Design review of a minibinder against ribosomal RNA large subunit methyltransferase H

The target was ribosomal RNA large subunit methyltransferase H from Pseudomonadota, a bacterial enzyme that methylates 23S ribosomal RNA.

Target sequence: MRARLVAVGKAPAWVDEGFSEYASRLPRDCSMELKVVAPRRNQSDEQRLLAEVRRDETAIVFDARGKSLTSAELAEALADWRMAGRNLALLVGGAEGFGAEAWRRAHQVISLSRLTFPHQLTRVIVAEQFYRAWTILAGHPYHRASRAGGHADGR

The site spanned a helical stretch of the target bearing W14, E17, E21, Y22 and R25, another bearing L121, V124, I125, E128, Q129 and R132, and the loop from L112 to P118. It mixed hydrophobic and aromatic surface with charges of both signs.

Starting binder sequence: GKKELAILKQHRTNVAESFATPAKQSKDPEKVKRIFAQIAKVFDPAIAALEVEVKKEEAALGIPN

Predicted structure:
Amino acid sequence: MRARLVAVGKAPAWVDEGFSEYASRLPRDCSMELKVVAPRRNQSDEQRLLAEVRRDETAIVFDARGKSLTSAELAEALADWRMAGRNLALLVGGAEGFGAEAWRRAHQVISLSRLTFPHQLTRVIVAEQFYRAWTILAGHPYHRASRAGGHADGR
Amino acid sequence: GKKELAILKQHRTNVAESFATPAKQSKDPEKVKRIFAQIAKVFDPAIAALEVEVKKEEAALGIPN
Repeated sequence: MRARLVAVGKAPAWVDEGFSEYASRLPRDCSMELKVVAPRRNQSDEQRLLAEVRRDETAIVFDARGKSLTSAELAEALADWRMAGRNLALLVGGAEGFGAEAWRRAHQVISLSRLTFPHQLTRVIVAEQFYRAWTILAGHPYHRASRAGGHADGR
Repeated sequence: GKKELAILKQHRTNVAESFATPAKQSKDPEKVKRIFAQIAKVFDPAIAALEVEVKKEEAALGIPN
């Protein structure tokens, strides 16, 4: 399975480098890539993002109004997506968020929290959460409470 | 609110741990440190702003912090 995180607009290099640190840790059979698209004057960011979803991809939308998942619940979702045998498009919106079309097109709408993040961080936070979910499925030490004092969700 | 503040702090902690852990061997550990320093420069003002907002909410409700 391949996941593409699709975002609109150029970000500072540290954002995409931060994403790459998580992507480099993932196996080929559960890979993650970044697709950055340029904004267009005659399209909303939502329209730009939705246009990038491939026919073989399941669309997952990240929006503050979505369902809040624990790391364990996100790992269960990742396991289900992998069993479905489809690739993923992980859609990350700008400051304005997503409207009805994205919500209708999405297989799931997920909230990282109910707050508005500085949206520069969203790519990094989504990447970390995707990696954490995979480590839970793989039994990898990263997710465990040996990270001292139960920092992980669902503990 | 205070719950949202805790969630943002947890995301910062998660990212900090992943950049500090030896689970990923980097050819350039100083580059990894510089990347996290840039990430923290965005997290930390956002957390500080939310802390101010939480204090205002608590003062309005008469809750000492």

This 65-residue minibinder met the site with two helices. The first ran from the target's loop past E128 to Y22, and the second lay mainly against target W14 and L121. All structures and outcomes described here were computed, with no measured affinities behind them.

1. The first variant was E4V+N14Q+F19H. In the starting design, binder E4 rested on target L115, N14 touched target E128 and hydrogen-bonded to R132 and Y142, and F19 lay against target E21 and Y22. The variant scored far below the start, which remained the working design. It had no reliable pose, so the loss could not be traced to a particular contact or substitution.

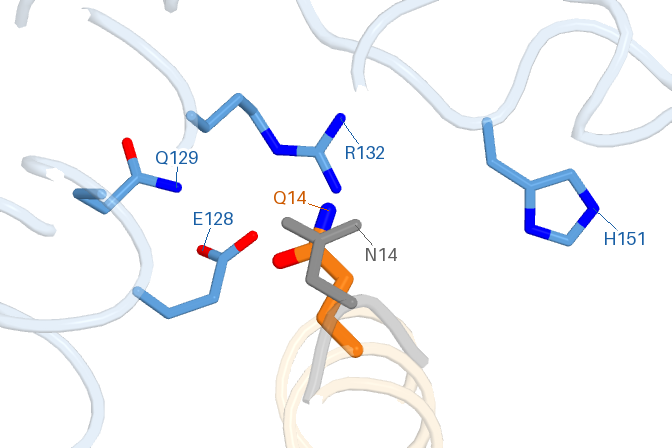
Binder N14Q is overlaid on the earlier pose near target E128, Q129 and R132, with the old side chain gray, the new one orange and target residues blue. In every panel, a dashed line is a polar contact in that particular model; the text follows the consensus of the predictions, so the two can differ.

2. V42Y replaced a valine on the binder's second helix that sat among target W14, P118 and L121. The substitution was predicted to destabilize the complex and was dropped. The tyrosine's placement was uncertain, but a large ring with a polar tip may have fitted poorly in a hydrophobic space that accommodated valine.

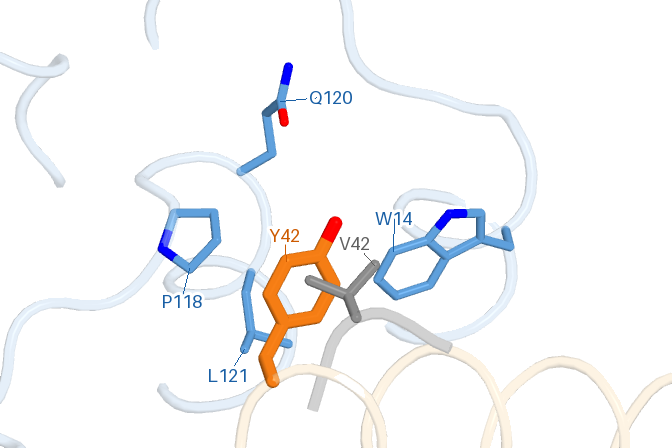
Binder V42Y is shown with target W14, P118, Q120 and L121.

3. S18G removed the side chain of a first-helix serine that touched target Y22 and Y142, hydrogen-bonded to Y22, and bonded through its backbone to R25. This variant scored above the start and became the working design. G18 kept the backbone bond, while binder V15 gained a backbone hydrogen bond to target Y22 and binder E17 formed a salt bridge with target R132. Glycine usually costs a helix some stability, but here the freed space probably let the helix settle more favorably on the target.

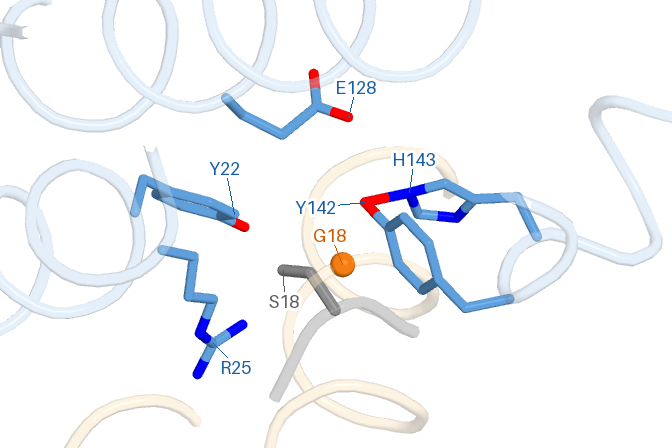
Binder S18G is shown with target Y22, R25, E128 and Y142.

4. E4D+T21S+Q38V shortened three binder side chains. E4 had lain against target R114 and L115, T21 had only grazed target Y142, and Q38 had rested on target W14. The combination was predicted to destabilize the complex greatly and was not kept. No dependable pose emerged to show which change mattered.

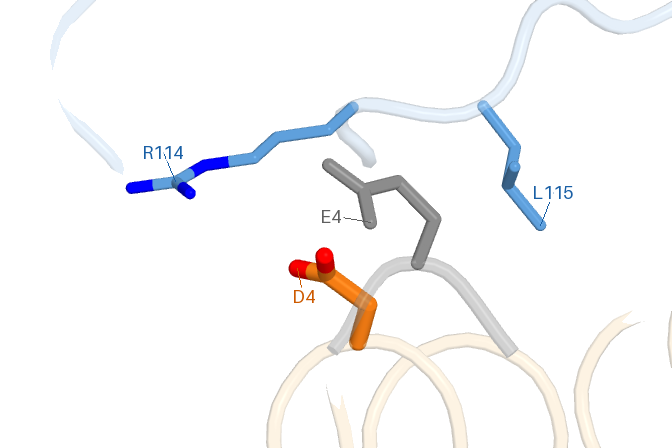
Binder E4D is shown beside target R114 and L115.

5. E4I changed only the glutamate near the binder's N-terminus, which contacted target R114 and L115. It scored far below the working design and was discarded, again without a trustworthy pose. A long acidic side chain may suit this spot because its carbons can lie on the leucine while its charge stays near the arginine, although no salt bridge was seen. That reading was also consistent with the variants containing valine or the shorter aspartate.

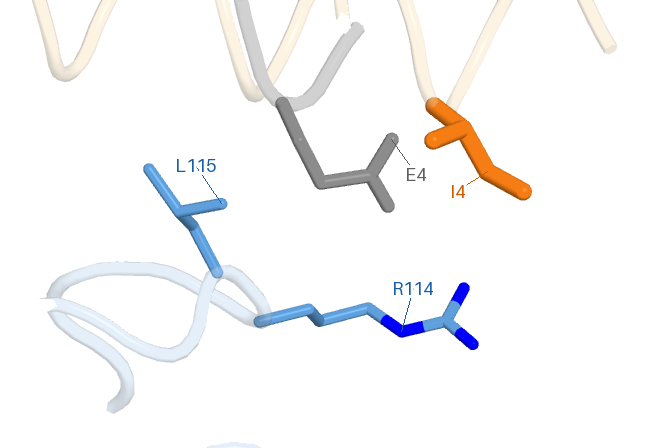
Binder E4I is overlaid on the earlier pose beside target R114 and L115.

6. N14K+I39Y+F43Y altered both helices. Binder N14 had touched target E128 and R132, I39 had touched target W14 and V124, and F43 had covered target L121 and I125. A large destabilization was predicted, so the working design stood. The binder could not be placed with confidence. A positive charge near R132 and two tyrosines on hydrophobic surface were all plausible burdens, but this variant did not separate them.

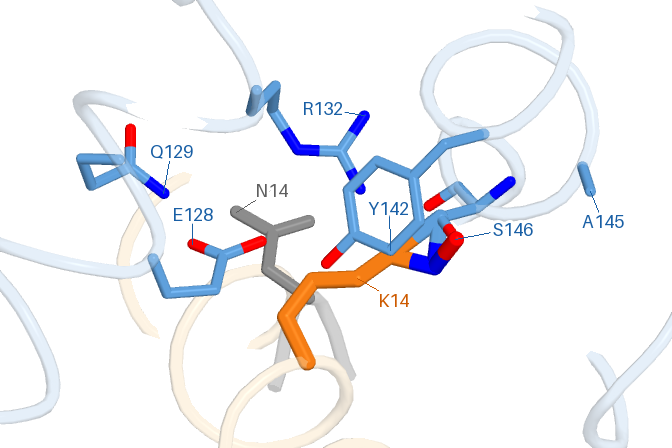
Binder N14K is shown with target E128, Q129, R132 and Y142.

7. P22F replaced a first-helix proline whose only partner was target R25. The variant scored far above the working design and took its place. F22 spread across target E21, Y22, R25, Y131 and Y142, and binder Q25 gained a hydrogen bond to R25. The backbone bonds from binder V15 and G18 disappeared, as did the salt bridge from binder E17. Covering this tyrosine-rich patch with a large nonpolar side chain apparently outweighed those losses, and removing proline may also have eased the helix.

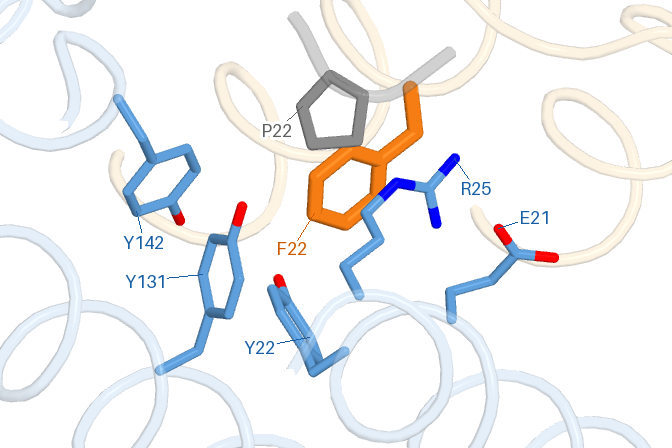
Binder P22F is shown with target E21, Y22, R25, Y131 and Y142.

8. L8I+I35R+Q38H changed binder residues that rested on target F117, E17 and W14, respectively. It scored about level with the working design and was not carried forward. I8 touched target S113 and L115 instead, R35 kept its E17 contact and added a salt bridge to target E21, and H38 stayed on W14. Binder Q25 lost its hydrogen bond to target R25, so gains and losses may have cancelled.

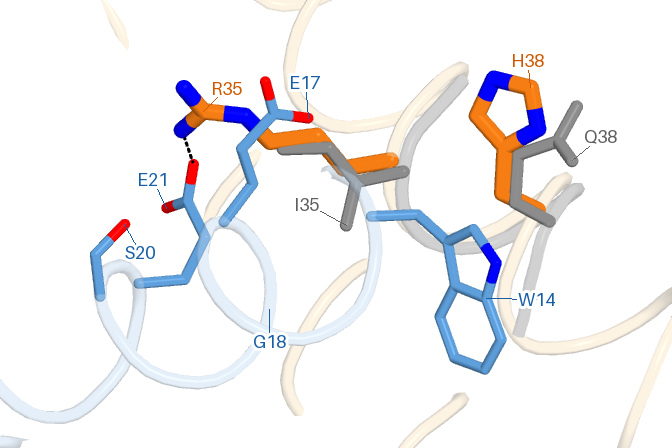
Binder I35R and Q38H are shown with target W14, E17 and E21.

9. T13S+E17A+F22R lay entirely on the first helix. Binder T13 had brushed target G149, binder E17 had hydrogen-bonded to target S146, and F22 had covered the tyrosine-rich patch. This set was predicted to destabilize the complex severely and was dropped. The pose shifted, with R22 forming salt bridges to target E17 and E21. Binder N14 and G18 found new hydrogen bonds, but E4, N14 and V15 lost their packing against target L115, R132 and E128, respectively. The new polar contacts seemed a poor exchange for that packing.

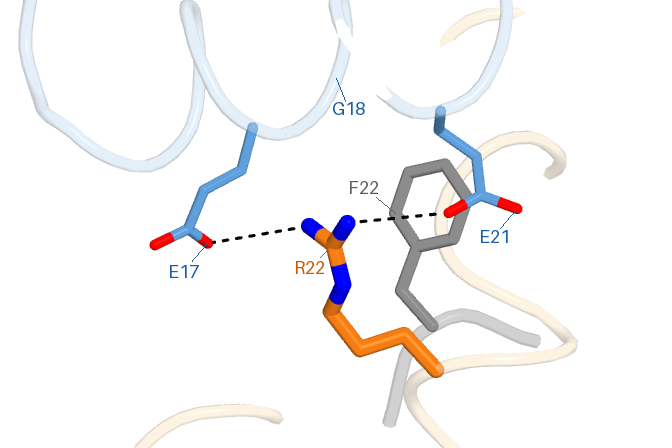
Binder F22R is shown near target E17, G18 and E21, with the old binder overlaid on the new pose.

10. In V15L+F22M+L50E, the replaced valine had touched target V124 and E128, the phenylalanine the patch around target Y22, and the leucine target L115. Together the substitutions were predicted to stabilize the complex, and all three entered the working design. L15 touched E128, E50 stayed on L115, and M22 kept target E21, Y22 and R25 but not Y131 or Y142. Binder L8, H11 and F19 gained packing against target L115, L112 and V124, respectively. A better seating of the first helix may explain the gain, though no single substitution could be credited.

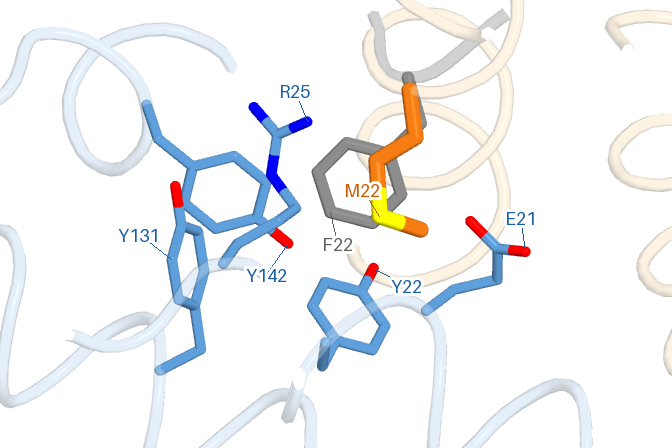
Binder F22M is shown with target E21, Y22, R25, Y131 and Y142.

11. T13S trimmed a first-helix threonine that had no persistent contact with the target. Predicted stability was essentially unchanged, and threonine was retained. Serine found no lasting partner either, as might be expected for a conservative change outside the interface.

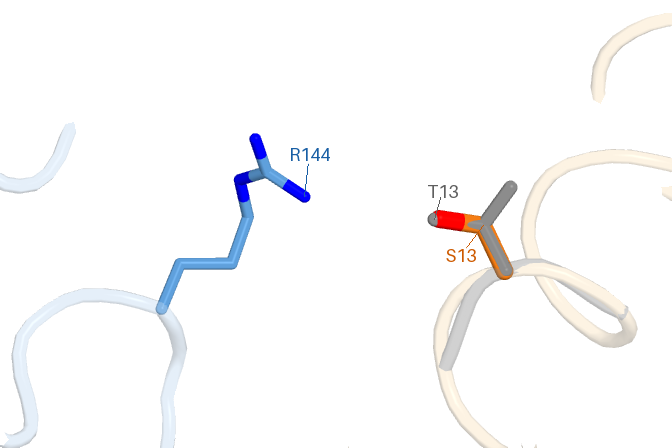
Binder T13S is shown with target R144.

12. M22R replaced the binder methionine lying across target E21, Y22 and R25. It scored below the working design and was set aside. R22 formed a salt bridge with target E21 and a hydrogen bond to its backbone, but left Y22 and brought its positive charge close to R25. Repulsion and lost nonpolar packing probably cost more than the new bonds returned, in keeping with the earlier variant containing F22R.

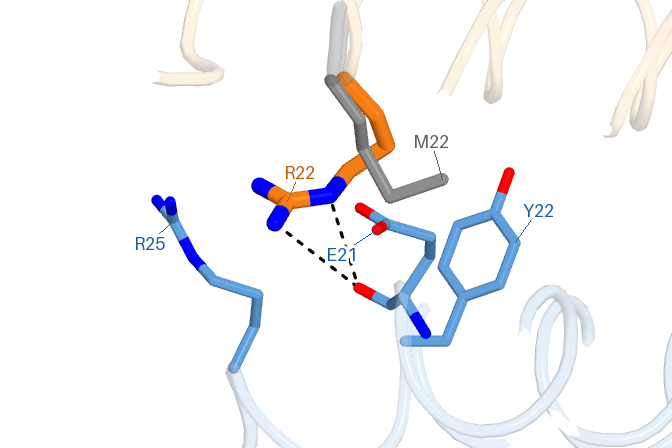
Binder M22R is shown with target E21, Y22 and R25.

13. H11W+N14M+E17V made three polar binder positions hydrophobic. H11 had hydrogen-bonded to the backbone of target L112 and nestled against L112, I125 and Q129. N14 had touched target E128 and bonded to R132, and binder E17 had bonded to the backbone of target S146. The variant was predicted to destabilize the complex and was not adopted. All three hydrogen bonds vanished, although W11 also reached target S113 and F117, and binder I7 and T21 gained contacts. Binder L8, F19 and F43 lost target F117, E21 and I125, respectively. The added nonpolar contact apparently did not repay these losses.

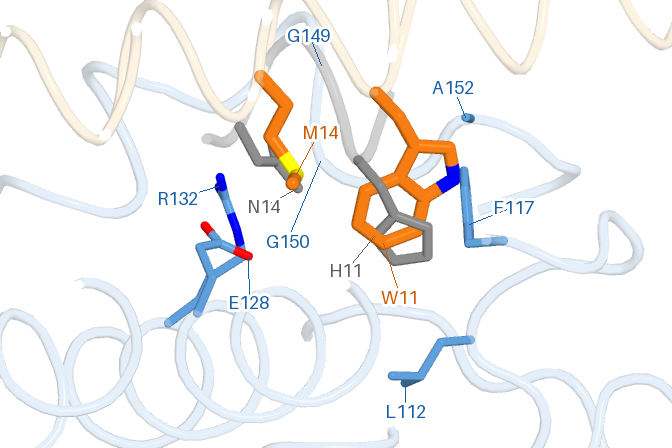
Binder H11W and N14M are shown with target L112, F117, E128 and R132.

14. N14K, this time alone, replaced the asparagine that touched target E128 and hydrogen-bonded to R132. The result scored below the working design, which kept its asparagine. K14 bonded to target S71 but sat near the like charge of R132. Binder I7 gained contact with target S113, while binder K31 left target E17. A neutral amide able to accept a hydrogen bond likely suited the arginine better than another cation did.

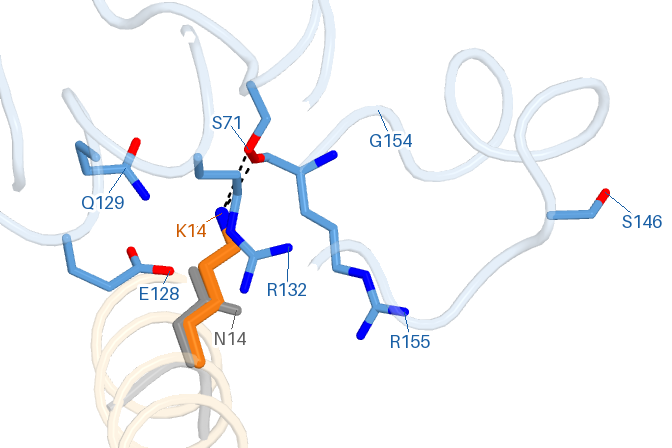
Binder N14K is shown with target S71, E128, Q129 and R132.

15. L15Q+F19L+Q25D came next. Binder L15 had rested on target E128, F19 had spanned target G18, E21, Y22 and V124, and Q25 had hydrogen-bonded to target R25. The variant scored far below the working design and was discarded. Q15 bonded to target Y22 and the V124 backbone, and D25 formed a salt bridge with R25. However, L19 reached only E21 and Y22, and binder A46 lost target P118. Burying an amide and removing an aromatic ring may both have hurt, but the contacts did not clearly explain so large a drop.

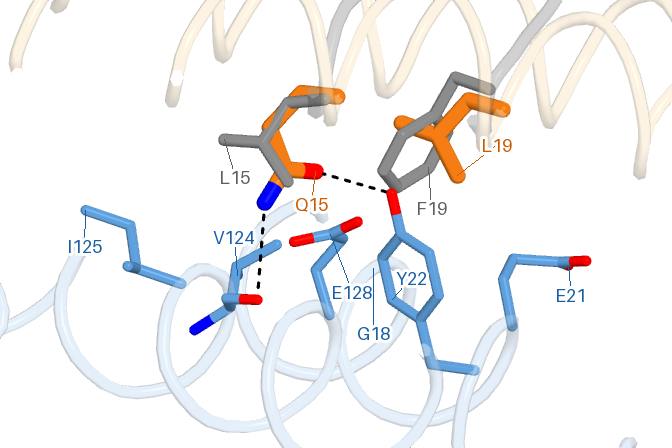
Binder L15Q and F19L are shown with target G18, E21, Y22, V124 and E128.

16. I7R+Q10N+F43W changed an isoleucine that skimmed target S68 and L112, a glutamine on target H151, and the phenylalanine over target L121 and I125. It was predicted to destabilize the complex greatly, leaving the working design unchanged. The binder moved, R7 and N10 had no stable partners, and W43 touched target F117 and I125. Despite some new contacts elsewhere, binder E4, H11 and N14 lost target L115, I125 and E128, respectively. The bulkier tryptophan may have displaced the helices, though its effect was not isolated.

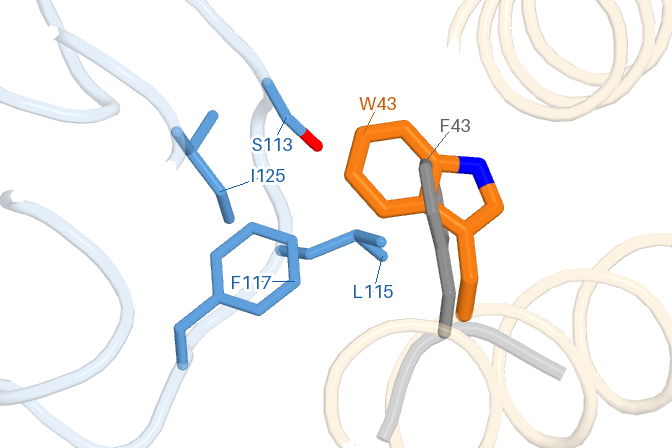
Binder F43W is shown near target L115, F117 and I125, with the old binder overlaid on the new pose.

17. H11F+Q38F+F43V replaced the histidine bonded to the target L112 backbone, the glutamine on target W14, and the phenylalanine on target L121 and I125. This variant scored far below the working design and was dropped. F11 kept the histidine's packing partners and added target F117, but could not make its hydrogen bond. F38 remained on W14, V43 scarcely reached L121, and binder A46 lost target P118. The missing bond and an underfilled space at position 43 were both plausible causes.

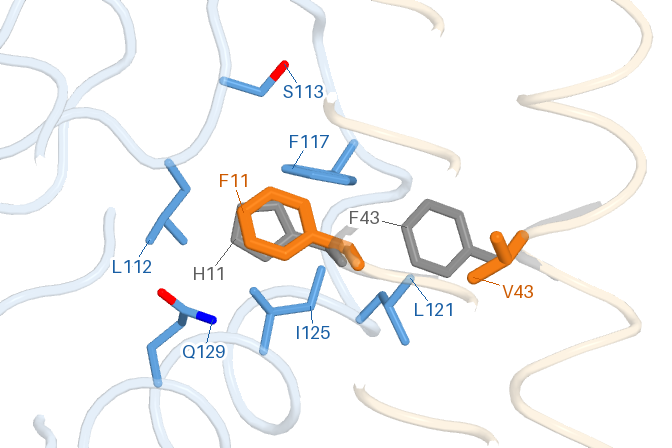
Binder H11F and F43V are shown with target L112, F117, L121, I125 and Q129.

The best design overall was variant 10, which carried V15L+S18G+P22M+L50E relative to the start and scored far above it. Its interface was predicted with confidence.

Final binder sequence: GKKELAILKQHRTNLAEGFATMAKQSKDPEKVKRIFAQIAKVFDPAIAAEEVEVKKEEAALGIPN

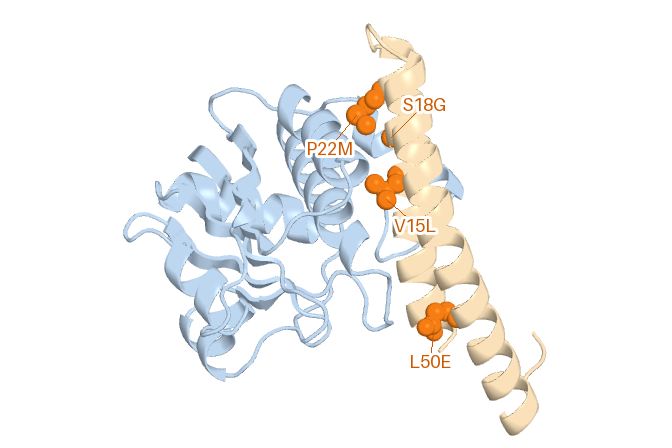
The final complex is shown with the target pale blue, the binder pale orange and the side chains that differ from the start as orange spheres.

The predictions favored a large nonpolar side chain, phenylalanine or methionine, at binder position 22 against target E21, Y22 and R25. Single substitutions also favored glycine over serine at binder position 18, glutamate over isoleucine at 4 beside target R114 and L115, asparagine over lysine at 14 beside target R132, and compact valine over tyrosine at 42 among target W14, P118 and L121.

Combined variants gave less certain support to histidine at binder position 11 for its bond to the target L112 backbone, and to phenylalanine at both 19, over target Y22 and V124, and 43, over target L121 and I125. Binder L15 and E50 belonged to a favorable combination, and position 13 tolerated serine. The predictions disfavored positive charge next to target R25 or R132, and every variant that altered binder F43 scored far lower. New salt bridges and hydrogen bonds generally did not raise predicted stability when they came at the cost of nonpolar packing.